# Refining a nanobody against a four-helix bundle protein

The surface this nanobody covers is formed mainly by two helical stretches of its target, a four-helix bundle protein from Flavobacteriales. Aromatic and aliphatic side chains fill the middle of the patch, with acidic and polar ones around them.

Target sequence: MRNDKENIIVNKTFDFALNIIEFSEDLYNANRFPLANQIFKSGTSIGADVREAQNAESKADFIHKLKIAAKKADETEYWLLLYLKSSHLISPND

Starting nanobody: QVQLVESGGGLVQAGGSLRLSCAASGSISKVIYQGWYRQAPGKQRELVAAILGKIIIVYADSVKGRFTLSRDNAKNTVYLQMNSLKPEDTAVYYCNVKAGKMYWGQGTQVTVSS

Structure prediction before any mutation:
Amino acid sequence: MRNDKENIIVNKTFDFALNIIEFSEDLYNANRFPLANQIFKSGTSIGADVREAQNAESKADFIHKLKIAAKKADETEYWLLLYLKSSHLISPND
Amino acid sequence: QVQLVESGGGLVQAGGSLRLSCAASGSISKVIYQGWYRQAPGKQRELVAAILGKIIIVYADSVKGRFTLSRDNAKNTVYLQMNSLKPEDTAVYYCNVKAGKMYWGQGTQVTVSS
């Protein structure tokens, strides 16, 4: 089955993961280790979970695997919001 | 040294739209994030939307689905498209850039009349 929409999401979540890696390295260089770790783990897991969903054995299994990826996207957003809202409190000038 | 120039604020009826622009100029270190915060009278400044790194965009829950943040990298400009505006969106909107130091624009007033 041709699935151009699934190829798009796989590619977009891979590109997102590359940007998460670069952003996390910037945070490591600014000594933001706890947030950098959380953002790295949850952010790169989105694409991994989306890629795993491409090998699903059923429609129900596919939906379940995408729900796992969606939960990781929500977690990643939470860490990013924490970083943004706290950056004025910790050390804005690196 | 970075300078931020905001534009696009104004008075608009509820349900209307505005587009804010923030142009950055000067010697720019690597940009960690850039975006928009807002402050209503008597309230704390709050995040509206930000681009982190190249493509990571985050929105405050109160504006999701109504506001869209975008960036023109060639012009070092971020745009905030604000649709379905509500009186609660009335505030001074500040452009913000983290690039070595933290930089803020002067603010642009957005007023949404009911």

Residues are numbered sequentially along each chain, not by an antibody scheme. All structures and effects on binding described here come from computation, not from laboratory measurement. Each step makes one or more replacements in the template, the best nanobody so far, and compares the variant with it.

## Step 1: K98V

K98, in the nanobody's CDR3, only grazes target loop residues S91 and N93. The binder bearing K98V is predicted to engage the target less tightly than the template does, and is dropped. It has no reliably modelled binding position, and lysine's faint contacts do not explain the loss.

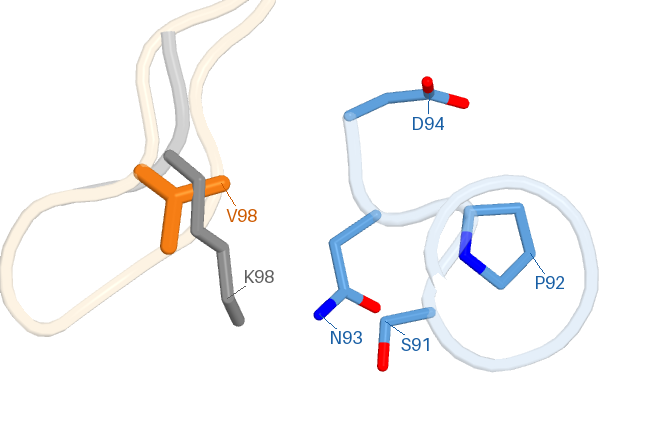
K98V near target S91, P92, N93 and D94, with the old side chain gray, the new one orange and target residues blue. In every panel, a dashed line is a polar contact in that particular model; the discussion ignores those that don't recur across predictions.

## Step 2: G53A

G53, in CDR2, lightly brushes target F23. Predicted affinity for G53A is compromised, so glycine stays. The variant's placement is uncertain. The loop may need glycine's backbone freedom, or there may be little room for a methyl group.

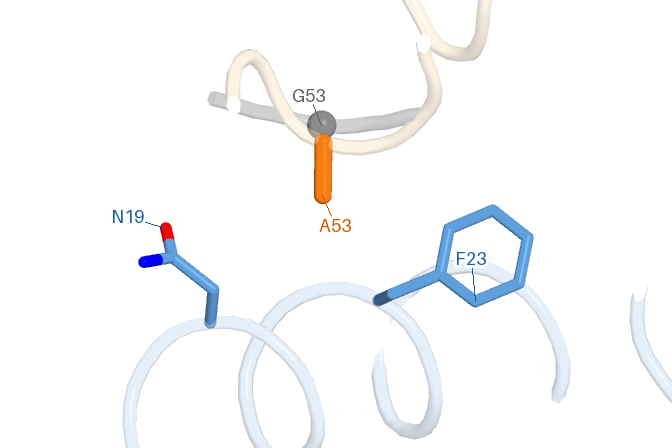
G53A beside target N19 and F23.

## Step 3: V58I

V58, in CDR2, rests against target L80 and L81. In the model, the V58I variant seems to bind about as strongly as the template, which is retained. Isoleucine keeps both leucines and also reaches target E77 and L84. The site apparently accepts a slightly longer hydrophobic side chain without rewarding it.

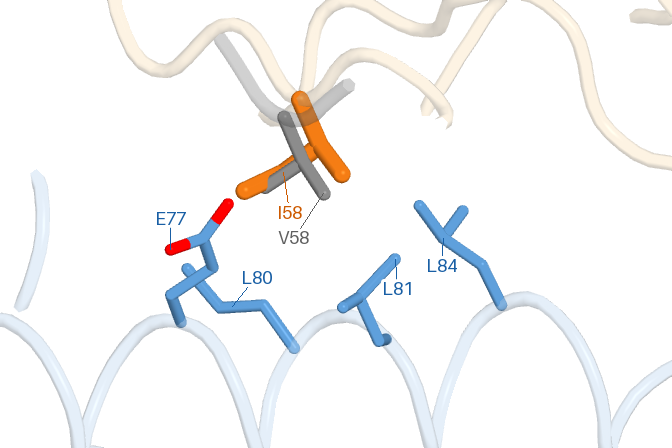
V58I with target E77, L80, L81 and L84.

## Step 4: L52F

L52, in CDR2, nestles among target F23, Y83 and L84. The L52F mutant is expected to bind much as the template does, and is not adopted.

Phenylalanine adds target L80, and the backbone of nanobody I55 gains a hydrogen bond to target N19. However, nanobody Y37 loses its hydrogen bond to the target's L84 backbone, and nanobody K54 its salt bridge to target E22. These changes may cancel out.

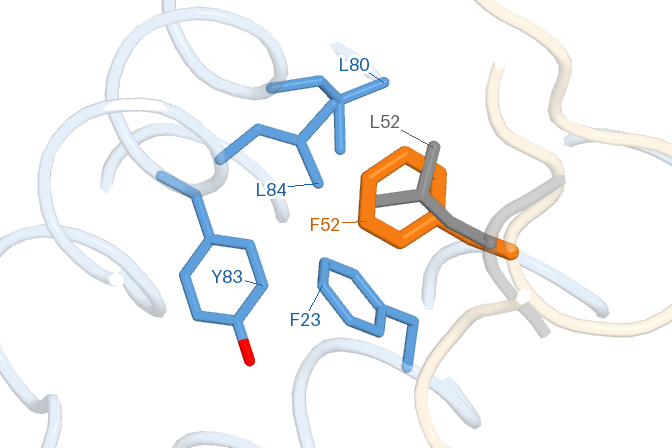
L52F among target F23, L80, Y83 and L84.

## Step 5: V58Q

This replacement puts a polar amide where V58 meets target L80 and L81. The V58Q substitution sharply reduces predicted affinity and is discarded. No dependable arrangement of the complex emerges. Leucine side chains offer an amide no hydrogen bonds, so burying glutamine against them is probably costly.

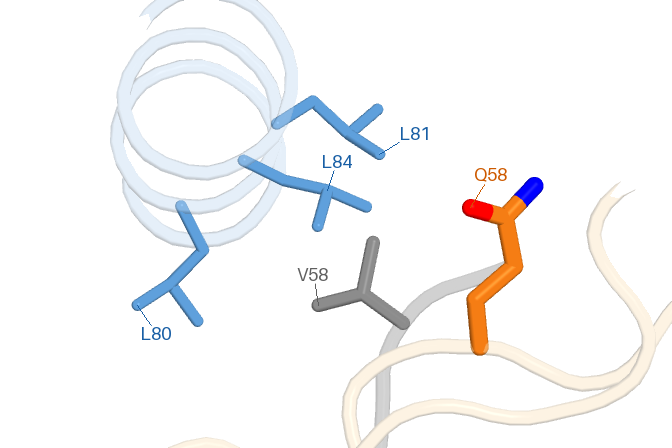
V58Q near target L80, L81 and L84.

## Step 6: G100K

G100, in CDR3, makes only glancing contact with target N93. The binder bearing G100K is computed to engage the target about as tightly as the template, which stays unchanged. Lysine finds no lasting partner, and nanobody I32 loses touch with target D26. The added charge probably sits in solvent, where it contributes little.

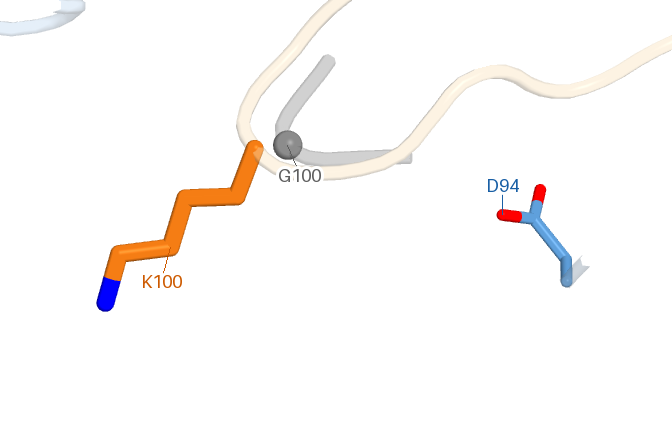
G100K near target D94.

## Step 7: V58E

Here an acidic side chain replaces V58 against target L80 and L81. Predicted affinity for V58E is severely compromised, and valine remains. The model cannot place this variant with confidence. Taken with glutamine and isoleucine, the result suggests that the position needs a nonpolar group, since a carboxylate would give up its water for nothing in return.

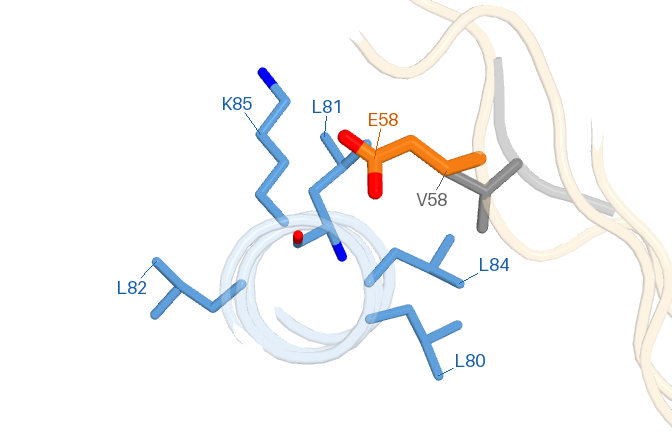
V58E laid onto the earlier design's pose, with target L80, L81, L82, L84 and K85.

## Step 8: A50F

A50, in CDR2, lies against target L84. It seems from the prediction that the A50F variant binds far less strongly than the template, so it is set aside. No convincing binding mode is found. Phenylalanine suits a leucine chemically, so size is the likely problem: a ring may not fit where a methyl group already touches the target.

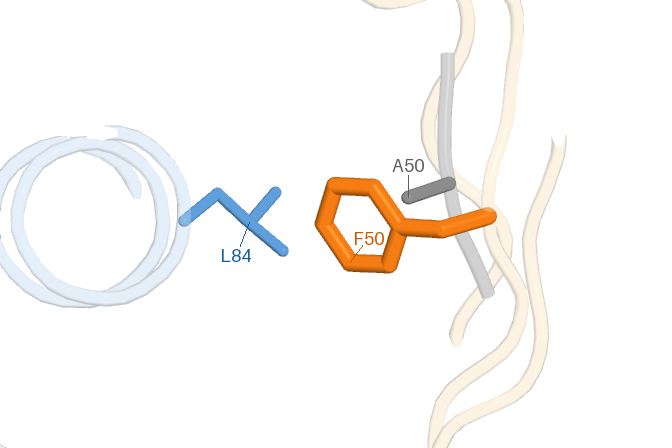
A50F beside target L84.

## Step 9: K30L + I56Y + Y59F

K30, in CDR1, forms salt bridges with target E22 and D26. In CDR2, I56 covers target F16, N19 and I20, while Y59 skims target E77 and L81. The triple mutant is expected to bind less avidly than the template and is not kept.

The nanobody shifts on the target. Its L30 touches target D26 and N29 but cannot form salt bridges, and F59 has no stable contact. Y56 leaves the F16 patch for target L80, L81 and E77, hydrogen-bonding to the last, while nanobody K64 loses its salt bridge to E77. Lost charge pairs and the vacated patch could both matter, but the replacements cannot be judged separately.

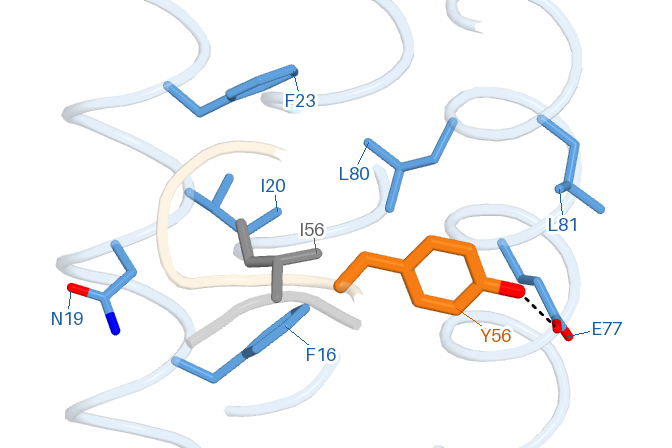
I56Y with target F16, N19, I20, F23, E77, L80 and L81.

## Step 10: Y33Q

Y33, in CDR1, leans on target Y83, L84 and S87. The Y33Q substitution enhances predicted affinity, and this variant becomes the template.

Glutamine keeps contact with L84 and hydrogen-bonds to Y83. Nanobody L52 now reaches target L80, and the nanobody's I55 backbone bonds to target N19. A smaller side chain with a well-placed polar group may let the neighboring CDR2 settle closer.

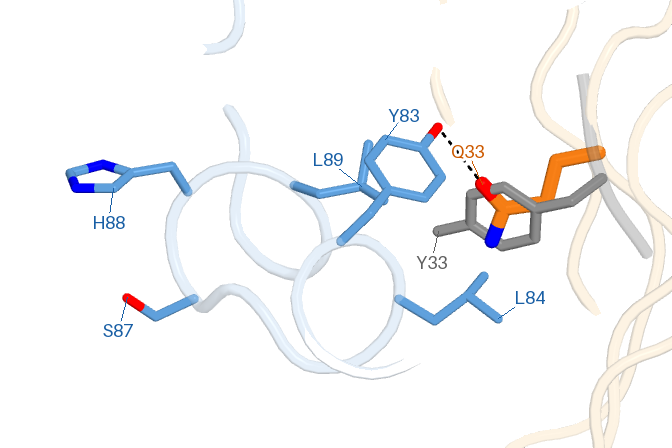
Y33Q with target Y83, L84, S87, H88 and L89.

## Step 11: K101R

K101, in CDR3, has no persistent target contact in the new template. The binder bearing K101R is predicted to engage the target about as tightly as the template does, so lysine stays. Arginine just brushes target D94, and nanobody framework residue R45 meets target H88. Exchanging positive side chains at an exposed edge probably changes little.

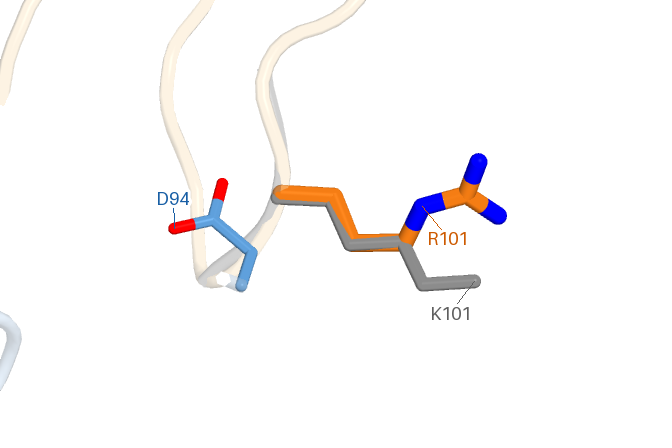
K101R near target D94.

## Step 12: I55A

I55, in CDR2, lies against target N19 and hydrogen-bonds to it through the backbone. Predicted affinity for I55A is improved, and the variant takes over as the template.

Alanine scarcely touches N19, and the backbone bonds from nanobody positions 54 and 55 to that residue disappear. Nanobody I56 gains target F23 and nanobody R45 gains target H88, although nanobody K98 now approaches the like-charged target R32. The contacts give no clear explanation. Perhaps removing bulk beside a polar residue lets I56 seat better.

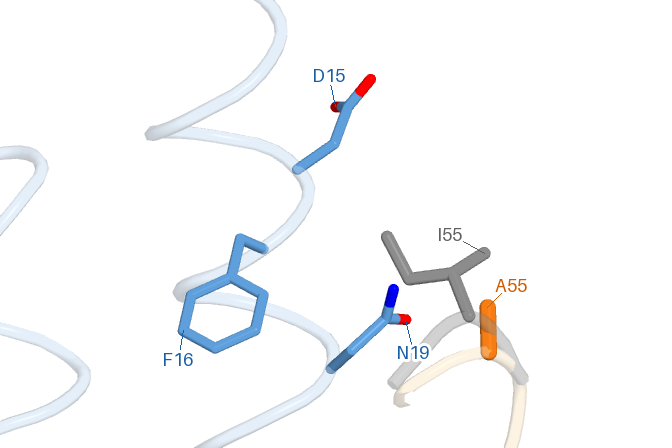
I55A near target D15, F16 and N19.

## Step 13: V58I

In the current template, V58 touches target L80, L81 and L84. The V58I variant again seems, by computation, to bind about as strongly as the template, and is not carried forward. Isoleucine meets the same leucines, and nanobody K98 is no longer close to target R32. Valine probably covers this patch adequately already.

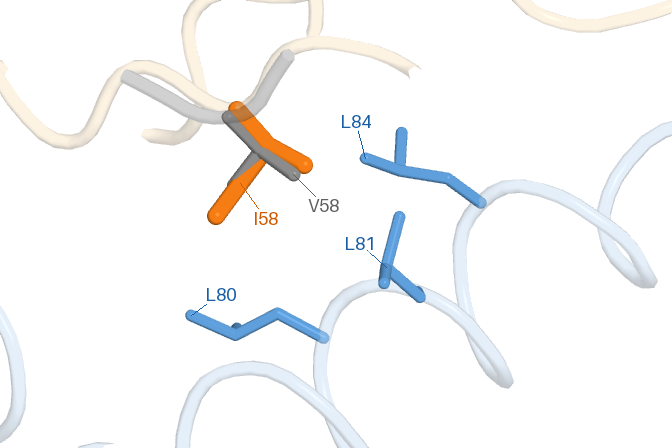
V58I against target L80, L81 and L84.

## Step 14: L52P

L52 now contacts target F23, L80, Y83 and L84. The L52P mutant is expected to bind far less avidly than the template and is rejected.

Proline loses Y83, and nanobody I56 comes away from target N19, I20 and F23. Proline is short and constrains the backbone, so it likely both underfills the site and distorts CDR2.

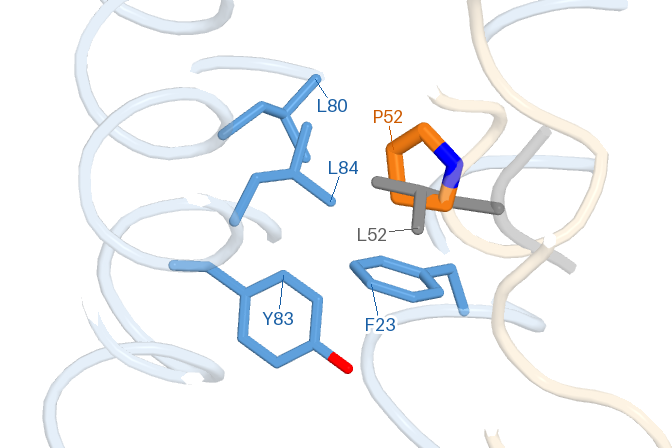
L52P among target F23, L80, Y83 and L84.

## Step 15: I32F

I32, in CDR1, rests on target D26. The I32F substitution reduces predicted affinity, so isoleucine is retained.

The ring reaches target F23 and L27 as well as D26, but nanobody framework residues R45 and W104 both lose target H88. Extra bulk on one side may tilt the nanobody away from the other, so a local gain need not help the whole interface.

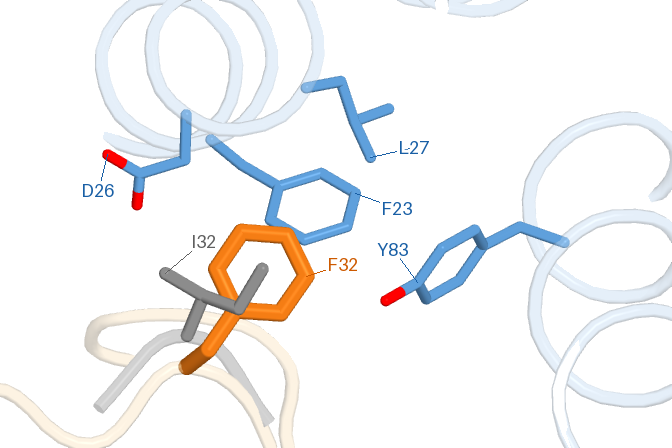
I32F with target F23, D26, L27 and Y83.

## Step 16: L52W + G53V + K98E

In the nanobody, L52 sits among target F23, L80, Y83 and L84, G53 grazes target F23, and K98 lies near the positive target R32. The binder bearing all three replacements is predicted to engage the target far less tightly than the template, which stands.

W52 keeps leucine's partners, V53 presses on target N19, E22 and F23, and E98 hydrogen-bonds to target Y83. Meanwhile nanobody Q33 loses its bond to Y83 and its contact with target L84, and nanobody Y37 loses its bond to the L84 backbone. Crowding in CDR2 and competition for Y83 are both plausible, but neither is tested alone.

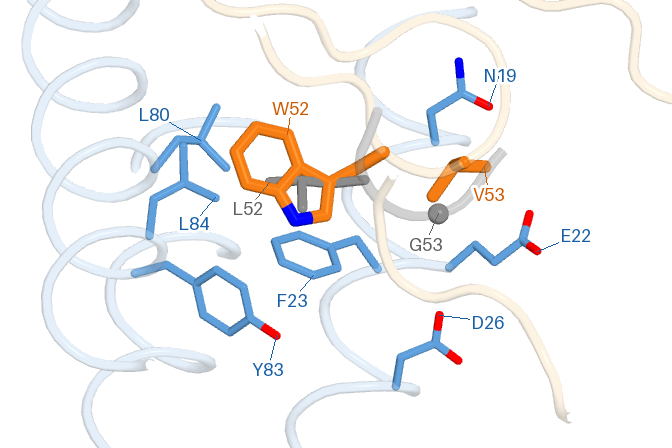
L52W + G53V with target N19, E22, F23, D26, L80, Y83 and L84.

## Step 17: Q33H + L52F + V58I

Nanobody Q33 hydrogen-bonds to target Y83 and touches L84. Nanobody L52 contacts target F23, L80, Y83 and L84, and V58 meets target L80, L81 and L84. Predicted affinity for the combination is improved, making it the new template.

H33 preserves the hydrogen bond and also lays its ring against Y83. F52 keeps leucine's partners, and I58 trades L84 for target E77. Nanobody Y37 switches its hydrogen bond from the L84 backbone to target H88, which nanobody M102 now touches too, while A50 and R45 lose contacts.

L52F and V58I were each neutral on earlier templates, but Q33H has no separate test. The gain could come from histidine or from the way the three fit together.

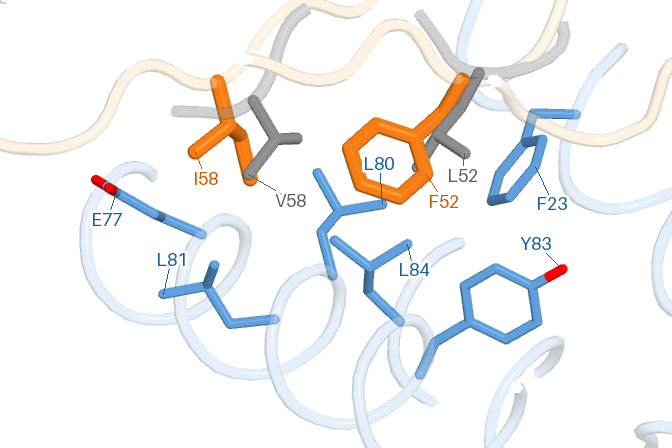
L52F + V58I with target F23, E77, L80, L81, Y83 and L84.

## Step 18: F52P + I58V + M102E

Nanobody F52 contacts target F23, L80, Y83 and L84, and I58 contacts target E77, L80 and L81. M102, in CDR3, spans target S87, H88 and S91. It seems from the model that this variant binds far less strongly than the template, and it is dropped.

P52 loses Y83, V58 returns to the leucines, and E102 retains only a trace of contact with H88. Nanobody I56 also loses target F23, and nanobody W104 loses target N93. Step 14 makes proline a likely contributor, though glutamate may add to the loss.

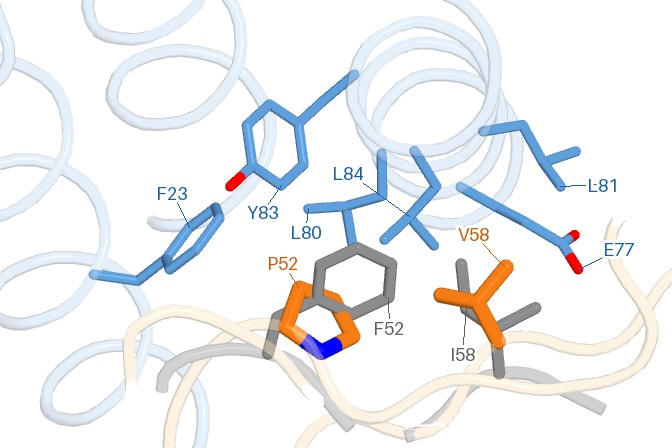
F52P + I58V with target F23, E77, L80, L81, Y83 and L84.

## The resulting design

The best design is the template from step 17, which differs from the start by Y33H + L52F + I55A + V58I. It is predicted to bind far better than the starting nanobody, and its interface is modelled with confidence.

Final nanobody: QVQLVESGGGLVQAGGSLRLSCAASGSISKVIHQGWYRQAPGKQRELVAAIFGKAIIIYADSVKGRFTLSRDNAKNTVYLQMNSLKPEDTAVYYCNVKAGKMYWGQGTQVTVSS

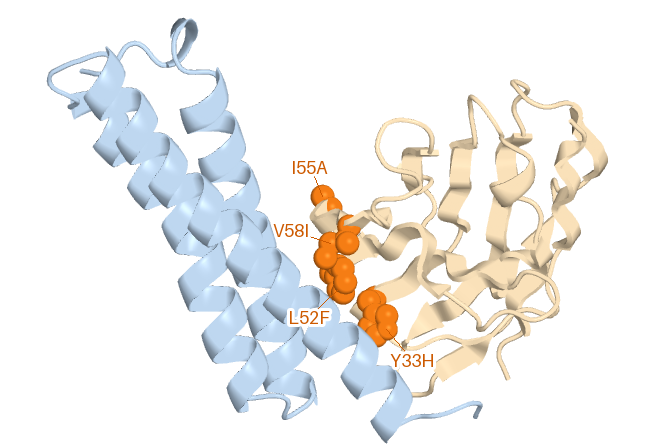
The whole final complex, with the target pale blue, the nanobody pale orange and side chains that differ from the start as orange spheres.

## What this target wants from a binder

The predictions favor a hydrophobic CDR2 over the target's central patch. That means leucine or phenylalanine at nanobody position 52 against target F23, L80, Y83 and L84, and valine or isoleucine at 58 against target L80 and L81. Nanobody I56 covers target F16, N19, I20 and F23. Small residues are preferred nearby, with alanine at 50 and 55 and glycine at 53. At position 33, the favored designs carry glutamine or histidine, which hydrogen-bond to target Y83.

Around this core, the final model pairs nanobody K30 with target D26 and nanobody K54 with target E22. Nanobody Y37, M102 and W104 gather around target H88, and nanobody K98 hydrogen-bonds to target S91.

The predictions disfavor glutamine or glutamate at nanobody position 58, proline at 52, phenylalanine at 32 or 50, and valine at 98. Lysine at 100 and arginine at 101 bring no expected benefit. Throughout, an added contact appears worthwhile only if the rest of the interface stays well seated.